# A two-helix minibinder on an archaeal Lrp/AsnC family regulator, residue by residue

The target is an Lrp/AsnC family transcriptional regulator from Archaea.

Target sequence: MKNDPHDLALLELLKIDSRASVTSIAEKLGLARVTAHDRIAKLKRDGIIQRFTVDLNARAMGYELRAFIFARCERGNIDRRDIATKMCELPFVVRCNVIAGDWDLLIEVVSPSMDSLGDAILDELSKVGGIANTQTMVSFYDYAGKASSLR

Starting binder, the first running best: HPLTFKERQEIYLKAAKELAEELREILRKAENGEIDVSDDEIFELESELEQVENLIKLFEFWIKRSQ

A model of the two together, with the target as the first chain:
């Protein structure tokens, strides 16, 4: 399957301005309007484009704290993937990874403060169930890499 | 006096709910054939609605816990 340079350029433009209309994208890339529409539609059908979003500055919105929670699941008949899915239903969870090693999950969260985070962990993670213990690491500074749009 | 965290979130929540209602109405009209909207435009609108709905949940969660 070929990587058409116009498809790659369209993906880069979408990362910069996810609210751009098809017409605006075609004009910026010098493509005919119909061609840009067809290329975007193909990327959607192929599952390359999963959704359009904007990046939001969590700190500017009052969420002063970003943290990473390492979680170990309880032993027994626990499916880590089911727990991770449930963690992603929590409103303050940005991402959850099932990881290899001594920990089972890595959970990225946002919170207005350390106190609020501690309370939310105690309340909400216990409701999900299946978590044996956790270790929370607070992020001081976060930087988005160039590949941050890859899910 | 500057707005509190809770007051700021309440402003965001109101704006987000209004936007979500607008997006739902546009999508409803497209579904009913009342407006001519392409599949690509529907995809963009659905993506935006999903993000706004998740932001509404985020704002509601932390507003509740600010009391």
């Amino acid at each position: 399957m070929k990587n058409d340079p116009h498809d790659l350029a369209l993906l880069e433009l979408l990362k910069i301005d996810s609210r751009a209309s098809v017409t605006s994208i075609a004009e910026k890339l010098g493509l005919a309007r119909v061609t840009a529409h067809d290329r975007i539609a193909k990327l959607k059908r192929d599952g390359i484009i999963q959704r359009f979003t904007v990046d939001l500055n969590a700190r500017a919105m009052g969420y002063e704290l970003r943290a990473f929670i390492f979680a170990r699941c309880e032993r027994g008949n626990i499916d880590r993937r089911d727990i991770a899915t449930k963690m992603c239903e929590l409103p303050f969870v940005v991402r959850c990874n099932v990881i290899a090693g001594d920990w089972d999950l890595l959970i990225e969260v946002v919170s207005p403060s350390m106190d609020s985070l501690g309370d939310a962990i105690l309340d909400e993670l216990s409701k999900v169930g299946g978590i044996a213990n956790t270790q929370t690491m607070v992020s001081f500074y976060d930087y988005a890499g160039k590949a941050s749009s890859l899910r | 006096h500057p707005l509190t965290f809770k007051e700021r979130q309440e402003i965001y929540l109101k704006a987000a709910k209004e936007l979500a209602e607008e997006l739902r109405e546009i999508l409803r009209k497209a579904e009913n054939g009342e407006i001519d909207v392409s599949d690509d435009e529907i995809f963009e609108l659905e993506s935006e609605l999903e993000q706004v709905e998740n932001l509404i949940k985020l704002f509601e969660f932390w507003i509740k816990r600010s009391q």

Both the structures and the binding outcomes described here are computed from modelled complexes of target and binder; none is measured.

## The two helices against the target

What happens when helix 2 of the binder takes F43->L/W62->L/R65->Y together? F43 packs on the target's K44, R51 and F52. W62 lies against a broad patch including the target's Y63, F92, P112 and A120. R65, near the helix end, forms salt bridges with the target's D123 and E124 and hydrogen-bonds to the backbone of D119.

The combination is predicted to be very harmful, and the starting design remains the running best. The model gives no reliable position for the new side chains. Leucine is smaller than phenylalanine and has no ring, so L43 may fill less of the space beside the target's F52, but three simultaneous changes leave the blame undivided.

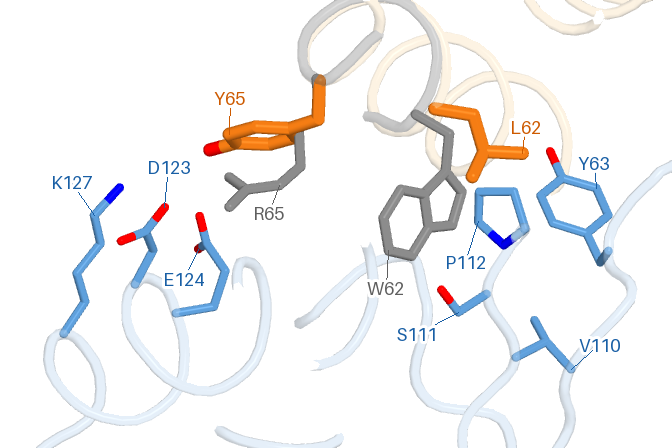
W62->L and R65->Y laid onto the earlier design's pose, with the old side chains in gray, the new ones in orange and target residues such as Y63, P112, D123 and E124 in blue. Throughout, dashed lines are the polar contacts of just the one model drawn; the text follows the consensus of the predictions, so the two can differ.

Does the interface accept F5->P/F43->Q/E48->L? F5, at the start of helix 1, packs on the target's G62, Y63 and P112. F43 sits where it did before, and E48, one turn further along helix 2, only grazes the target's R19 and F52.

Computed binding goes down by a large margin, so the running best stays unchanged. The new contacts cannot be read with confidence. One likely factor is polarity, since Q43 puts an amide where an aromatic ring had met the target's F52. The round cannot separate that from the other two substitutions.

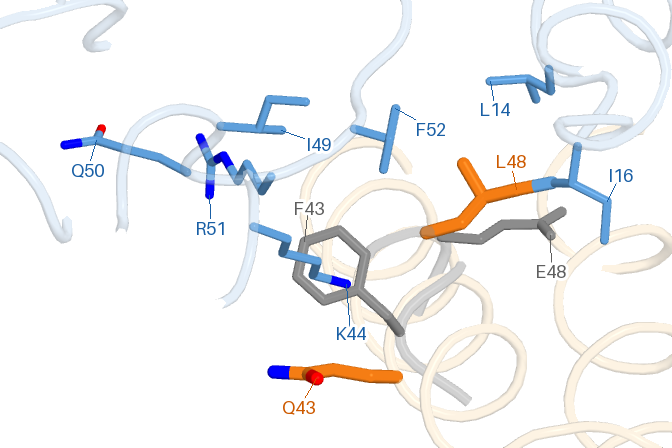
F43->Q and E48->L near the target's K44, R51, F52 and I16.

What if the charge at 48 is reversed while two other helix 2 positions change, as in E48->K/F59->Q/R65->I? E48 lightly touches the target's R19 and F52, F59 packs on the target's M61 and Y63, and R65 holds its acidic partners, D123 and E124.

This version is far inferior by the score and is not carried forward. Again the modelled contacts are too uncertain to describe. Q59 is more polar than the phenylalanine it replaces, which may suit the target's M61 and Y63 poorly, though its share of the loss is unknown.

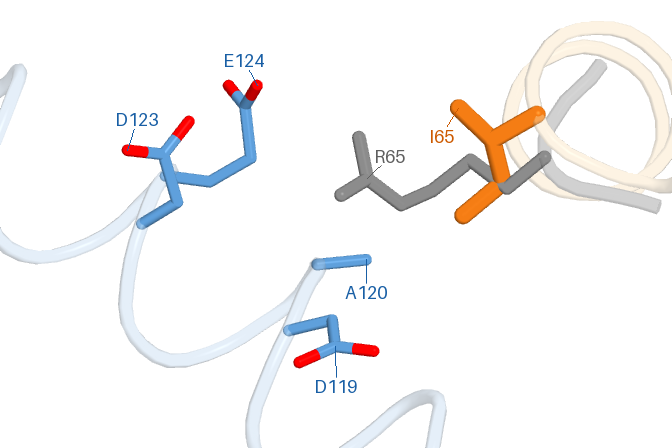
R65->I beside the target's D119, A120, D123 and E124.

How does D39->K/E48->F/R65->L fare? D39, at the beginning of helix 2, comes near the target's K44 without settling on it. E48 and R65 start from the contacts already described.

The modelled interaction gets weaker, a plain loss rather than a severe one, and the running best is kept. No dependable contacts emerge for the new residues. K39 would bring a positive charge towards the target's K44, so repulsion may contribute, but nothing here isolates it.

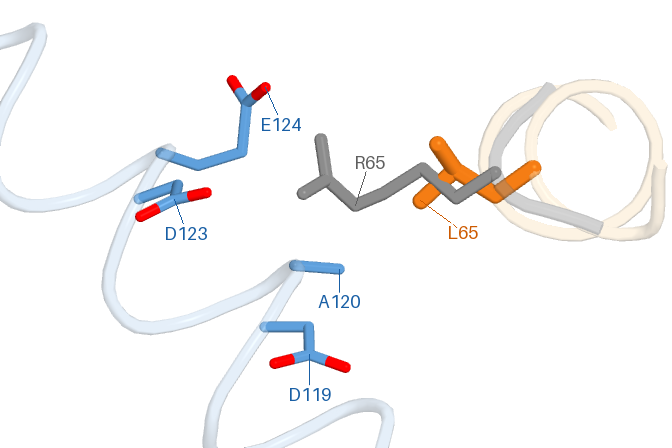
R65->L beside the target's D119, A120, D123 and E124.

Can the middle of helix 2 take E48->M/Q51->S/L55->A? Q51 packs on the target's T53 and hydrogen-bonds to the backbone of V54. L55 packs on the target's L56, while E48 has only its light touch on R19 and F52.

The trio is predicted to weaken binding greatly, and the running best does not move. The new side chains have no trustworthy placement. Serine and alanine are shorter than the residues they replace, so lost reach towards T53, V54 and L56 is a reasonable suspicion, shared with the change at 48.

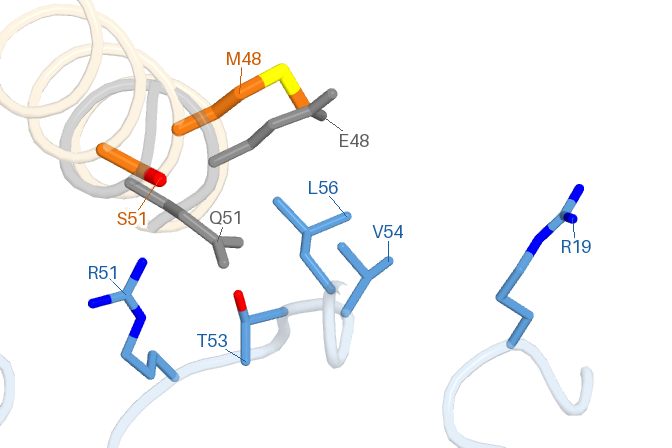
Q51->S and E48->M near the target's R19, T53, V54 and L56.

What does F5->A/D40->Q do, with one substitution on each helix? F5 covers the target's G62, Y63 and P112. D40, near the start of helix 2, hydrogen-bonds to and packs on the target's H37 and forms a salt bridge with K44.

Together they are predicted to be harmful, and the running best stands. The model does not settle the new contacts. A5 is much smaller than phenylalanine, so lost packing may explain part of the result; the pair does not show how much belongs to position 40.

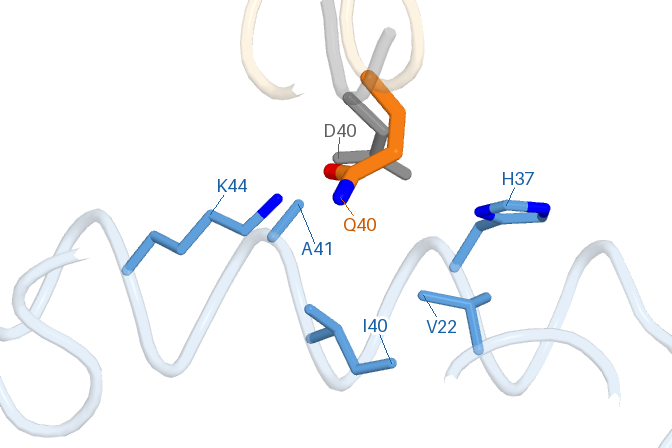
D40->Q beside the target's H37, I40 and K44.

## The binder's loops and the middle of helix 2

What do two loop substitutions, S38->D/S66->T, change? S38 comes just before helix 2 and brushes the target's H37. S66, almost at the end of the chain, has no steady contact.

The pair is predicted to be helpful and becomes the new running best. The contacts do not explain why: D38 has no steady partner in this model, and T66 only skims the target's P112 and S116. Nearby, R65 loses its packing on the target's D123 and comes close to K127, which has the same charge. Credit stays with the pair.

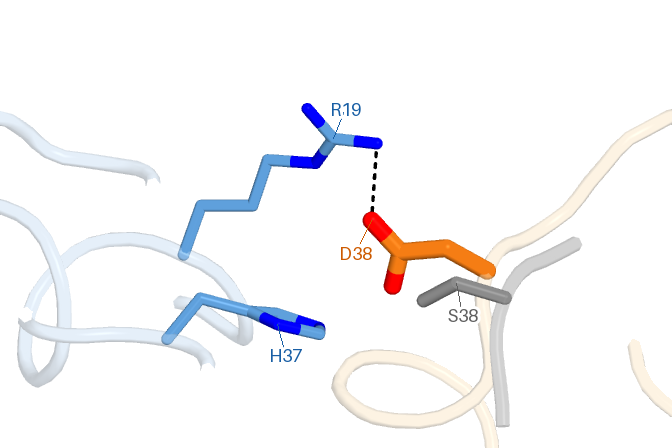
S38->D near the target's R19 and H37.

What does E48->M do on its own? In the current model, E48 packs on the target's I16 and hydrogen-bonds to its backbone.

By the score the variant is inferior, so E48 stays. M48 packs on the target's L14 instead. Elsewhere, L58 gains the target's P91, and W62 gains I121 but loses F92 and S111. A likely reason is that methionine, uncharged and nonpolar, cannot replace glutamate's hydrogen bond.

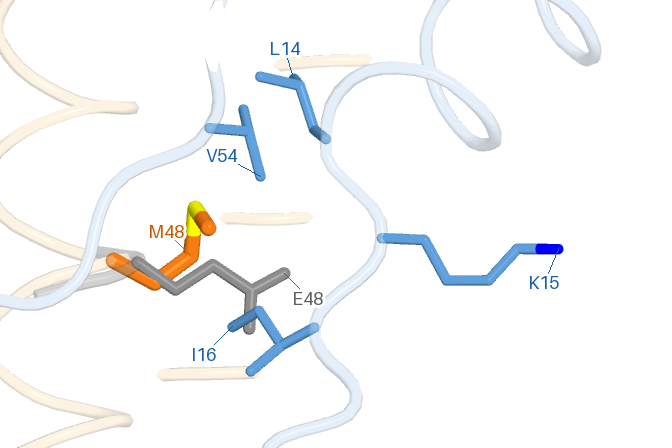
E48->M near the target's L14, K15, I16 and V54.

## The start of helix 1

Does the binder's front end depend on its present residues, or can it take L3->K/R8->H? L3, in the loop before helix 1, barely meets the target's M1. R8, on the helix, hydrogen-bonds to the backbone of the target's A60.

Computed binding holds about level, and the running best is retained. K3 finds no steady contact, and H8 gives up the bond at A60 for a faint approach to the target's D4 and H6. That hydrogen bond may contribute little here, or its loss may be offset elsewhere.

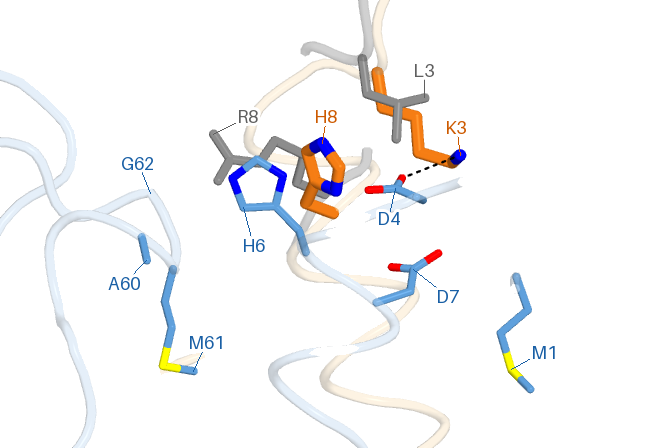
R8->H and L3->K near the target's M1, D4, H6 and A60.

How much does the ring at position 5 matter, if F5->V is the only substitution? F5 packs on the target's G62, Y63 and P112.

The modelled interaction gets much weaker, and F5 is kept. The pose around V5 is too uncertain to list its contacts. Valine is hydrophobic but smaller and not aromatic, so greasiness alone probably does not fill this site.

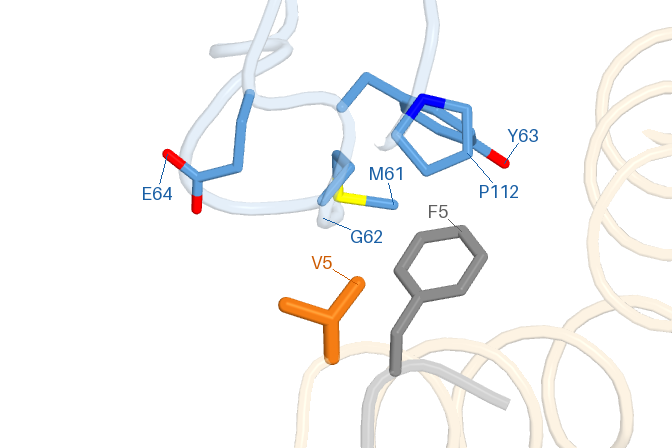
F5->V near the target's M61, G62, Y63 and P112.

## The far end of helix 2

What if the charge at the end of helix 2 is flipped by R65->E? R65 has salt bridges with the target's D123 and E124, but also sits close to the like-charged K127.

The switch is predicted to be roughly neutral, so the running best keeps R65. E65 packs on the target's A120 and now lies near E124, another like charge. Around it, L58 gains P91 and W62 gains I121, while F61 loses A120 and W62 loses S111. Each residue has a charge conflict of its own, which may be why neither comes out ahead.

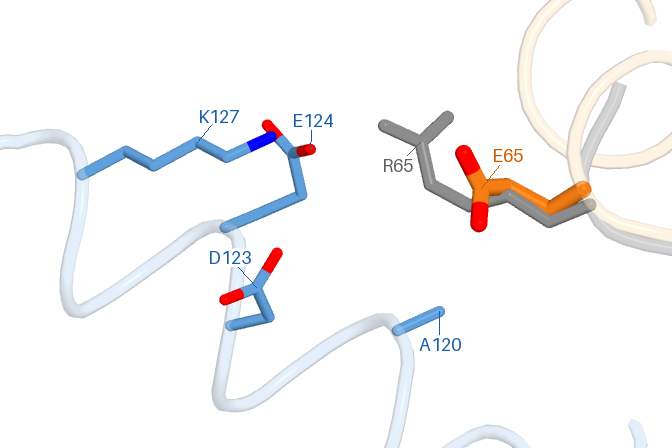
R65->E near the target's A120, D123, E124 and K127.

Can D38->N/K57->N/L58->I be absorbed together? D38 has no steady contact in this model. K57 packs on the target's P91, and L58, next to it on helix 2, packs on the target's Y63 and F92.

Computed binding falls a long way, and none of the three is kept. N38 remains without a contact and N57 barely reaches P91. I58 packs on Y63 and P91 but no longer on F92. F43 and S47 both lose the target's R51, and W62 loses A120. Isoleucine's branched shape may fit less well than leucine's, though the round does not isolate it.

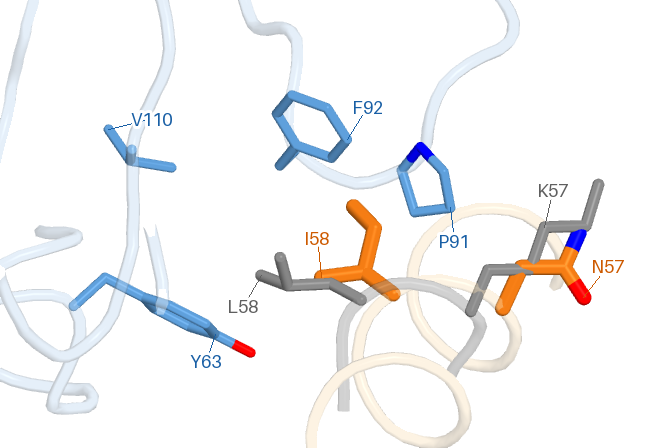
L58->I and K57->N near the target's Y63, P91, F92 and V110.

## Around the target's H37 and F52

What does D40->L do, when it removes a charge facing a lysine? D40 hydrogen-bonds to and packs on the target's H37, and pairs with K44 in a salt bridge.

The substitution is predicted to strengthen binding, and L40 joins the running best. It packs on the target's H37, I40 and F52. Because this is a single change, the gain belongs to it. The likely reason is that hydrophobic packing here is worth more than the polar contacts given up.

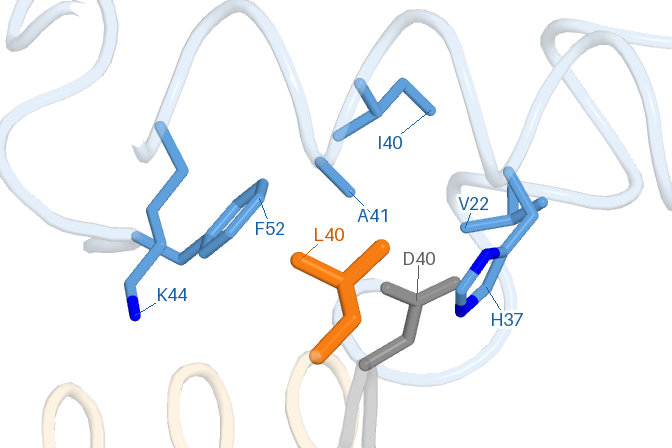
D40->L near the target's H37, I40, K44 and F52.

Would more bulk help beside the same patch, as in L19->D/S47->F? L19, on helix 1, packs on the target's K15. S47, on helix 2, packs on the target's R51 and F52 and hydrogen-bonds to the backbone of F52.

The pair is predicted to be strongly harmful, and the running best is unchanged. D19 has no steady contact. F47 packs on the target's Q50, R51 and F52, but its side chain cannot make serine's hydrogen bond, a plausible part of the loss. Other contacts shift too: D38 trades a hydrogen bond with H37 for a salt bridge with R33, L40 trades H37 for V22, Q51 gains a hydrogen bond to T53, and R8 loses its bond at A60.

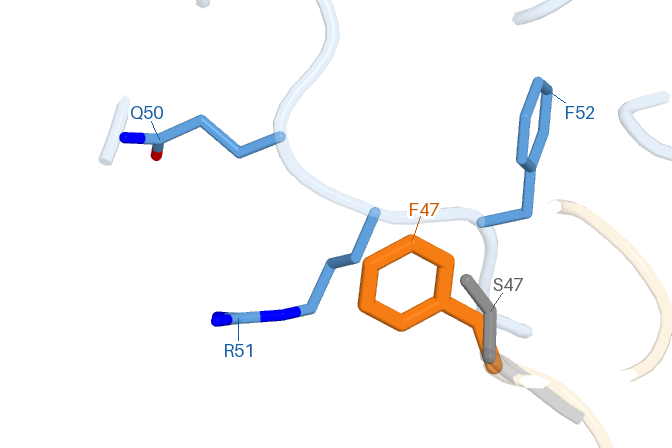
S47->F near the target's Q50, R51 and F52.

## Around the target's Y63 and P112, and the binder's edges

Is the large ring at position 62 needed, or will W62->M do? W62, late in helix 2, packs on the target's Y63, S111, P112, S116 and A120.

The result is about even, so the running best keeps tryptophan for now. M62 keeps only Y63 and P112. Meanwhile L58 gains P91, and R65 gains a salt bridge with D123 and a hydrogen bond to the backbone of D119. Those gains may compensate for the smaller side chain.

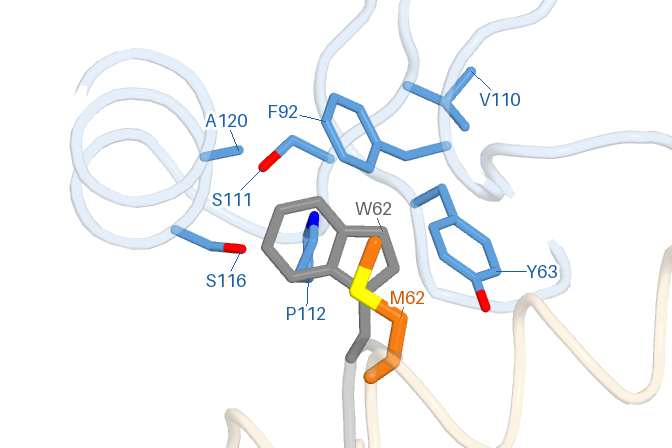
W62->M near the target's Y63, F92, P112 and A120.

Do the binder's edges respond to L3->S/E22->R? L3 has no steady contact, and E22, on helix 1, only brushes the target's K15.

Computed binding is essentially unmoved, and neither substitution is adopted. S3 and R22 both lack steady contacts. With so little touching the target before or after, a flat result is unsurprising.

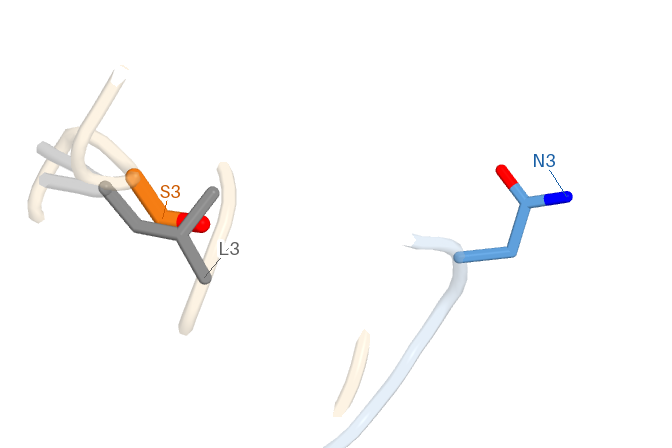
L3->S near the target's N3.

What follows from making three contact residues nonpolar with Q9->L/F43->L/E48->A? Q9, on helix 1, packs on and hydrogen-bonds to the target's Y63, and also hydrogen-bonds to the backbone of M61. F43 packs on the target's K44, Q50, R51 and F52, and E48 on K15.

The set is far inferior by the score, and the running best holds. No new contact can be assigned reliably. Leucine's side chain cannot form the hydrogen bonds of Q9, which may be one cost among several; the round does not rank them.

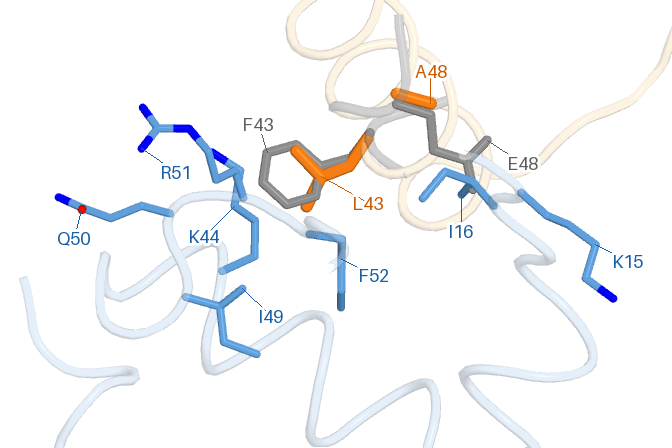
F43->L and E48->A near the target's K15, I16, K44, R51 and F52.

Does a longer, flexible side chain at the front loop, L3->M, find a grip? L3 starts without a steady contact.

The change looks harmless but brings no computed gain, so L3 stays. M3 comes only loosely near the target's D4 and D7, while R8 loses its hydrogen bond to the backbone of A60. A nonpolar side chain has little to offer two aspartates, which may be why nothing improves.

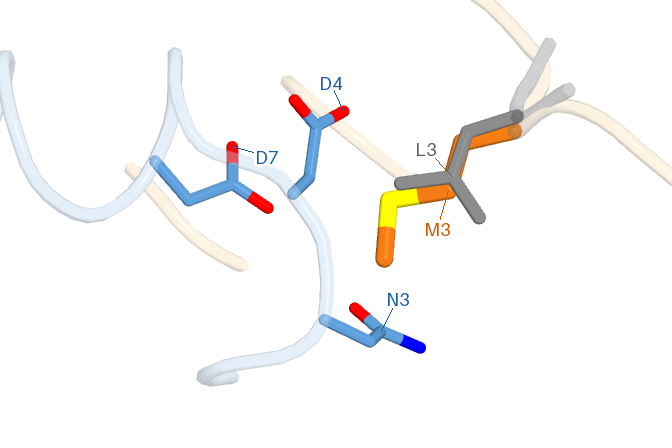
L3->M near the target's N3, D4 and D7.

What if the end of helix 2 is altered at three places, K57->A/W62->M/R65->H? K57 barely touches the target's P91, W62 packs on Y63, S111, P112, S116 and A120, and R65 has a salt bridge with E124.

The trio is predicted to be helpful and becomes the running best. A57 still only skims P91, M62 keeps Y63 and P112, H65 packs on A120, and L58 gains P91. W62->M alone was about even, so the improvement probably depends on the other substitutions or on the combination. Better packing by L58 and H65 may contribute.

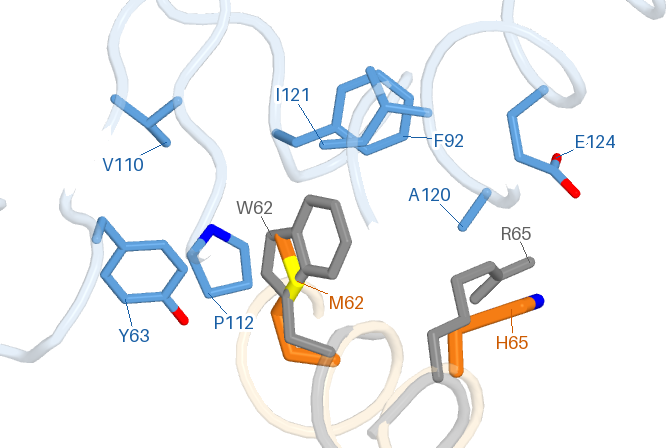
W62->M and R65->H near the target's Y63, P112, A120 and E124.

This last running best is the best design overall, and its predicted binding is far stronger than that of the start. It carries S38->D, S66->T, D40->L, K57->A, W62->M and R65->H.

Final binder sequence: HPLTFKERQEIYLKAAKELAEELREILRKAENGEIDVDDLEIFELESELEQVENLIALFEFMIKHTQ

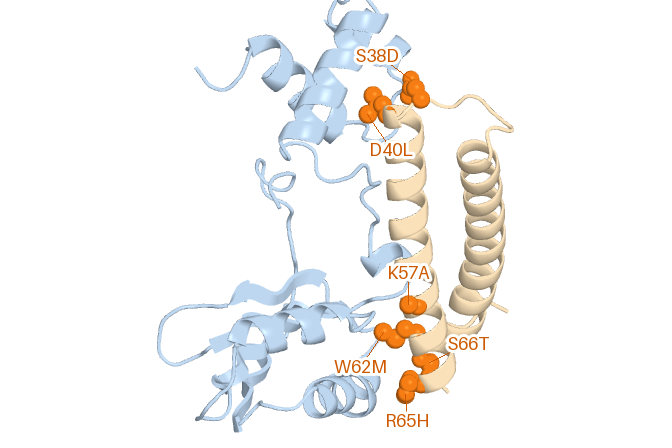
The whole final complex, with the target in pale blue, the binder in pale orange and the side chains that differ from the start as orange spheres.

## What this target wants from a binder

The predictions favor a large aromatic side chain at binder position 5, against the target's G62, Y63 and P112. Valine alone costs a great deal there, and alanine and proline appear only in losing combinations. Position 40 favors a hydrophobic residue: leucine, packing on H37, I40 and F52, outperforms aspartate despite the nearby K44.

At position 48, glutamate is the safer choice. Methionine alone is worse, and every other replacement tried sits in a losing group. In the final model E48 forms a salt bridge with the target's R19.

The evidence is less direct elsewhere on the helices. Keeping F43 against K44, R51 and F52, F59 against M61, and L58 against Y63, P91 and F92 looks prudent, as does keeping the hydrogen-bonding side chains Q9, S47 and Q51, and L55 against L56. Their replacements all lose, but always in company. Y12 and F61 also pack on the target in the final model, yet neither was tested.

The end of helix 2 is more adjustable. Methionine can stand in for tryptophan at 62, and glutamate for arginine at 65, with little predicted change; A57, M62 and H65 together do better. Position 3 seems to matter little, and R8's hydrogen bond to A60 can apparently be lost without penalty. D38 and T66 help as a pair, for reasons the contacts leave open.

What to avoid, then, is shrinking the ring at 5 or giving up the glutamate at 48, and, with less certainty, putting polar groups in place of the aromatics at 43 and 59 or bulk in place of the serine at 47.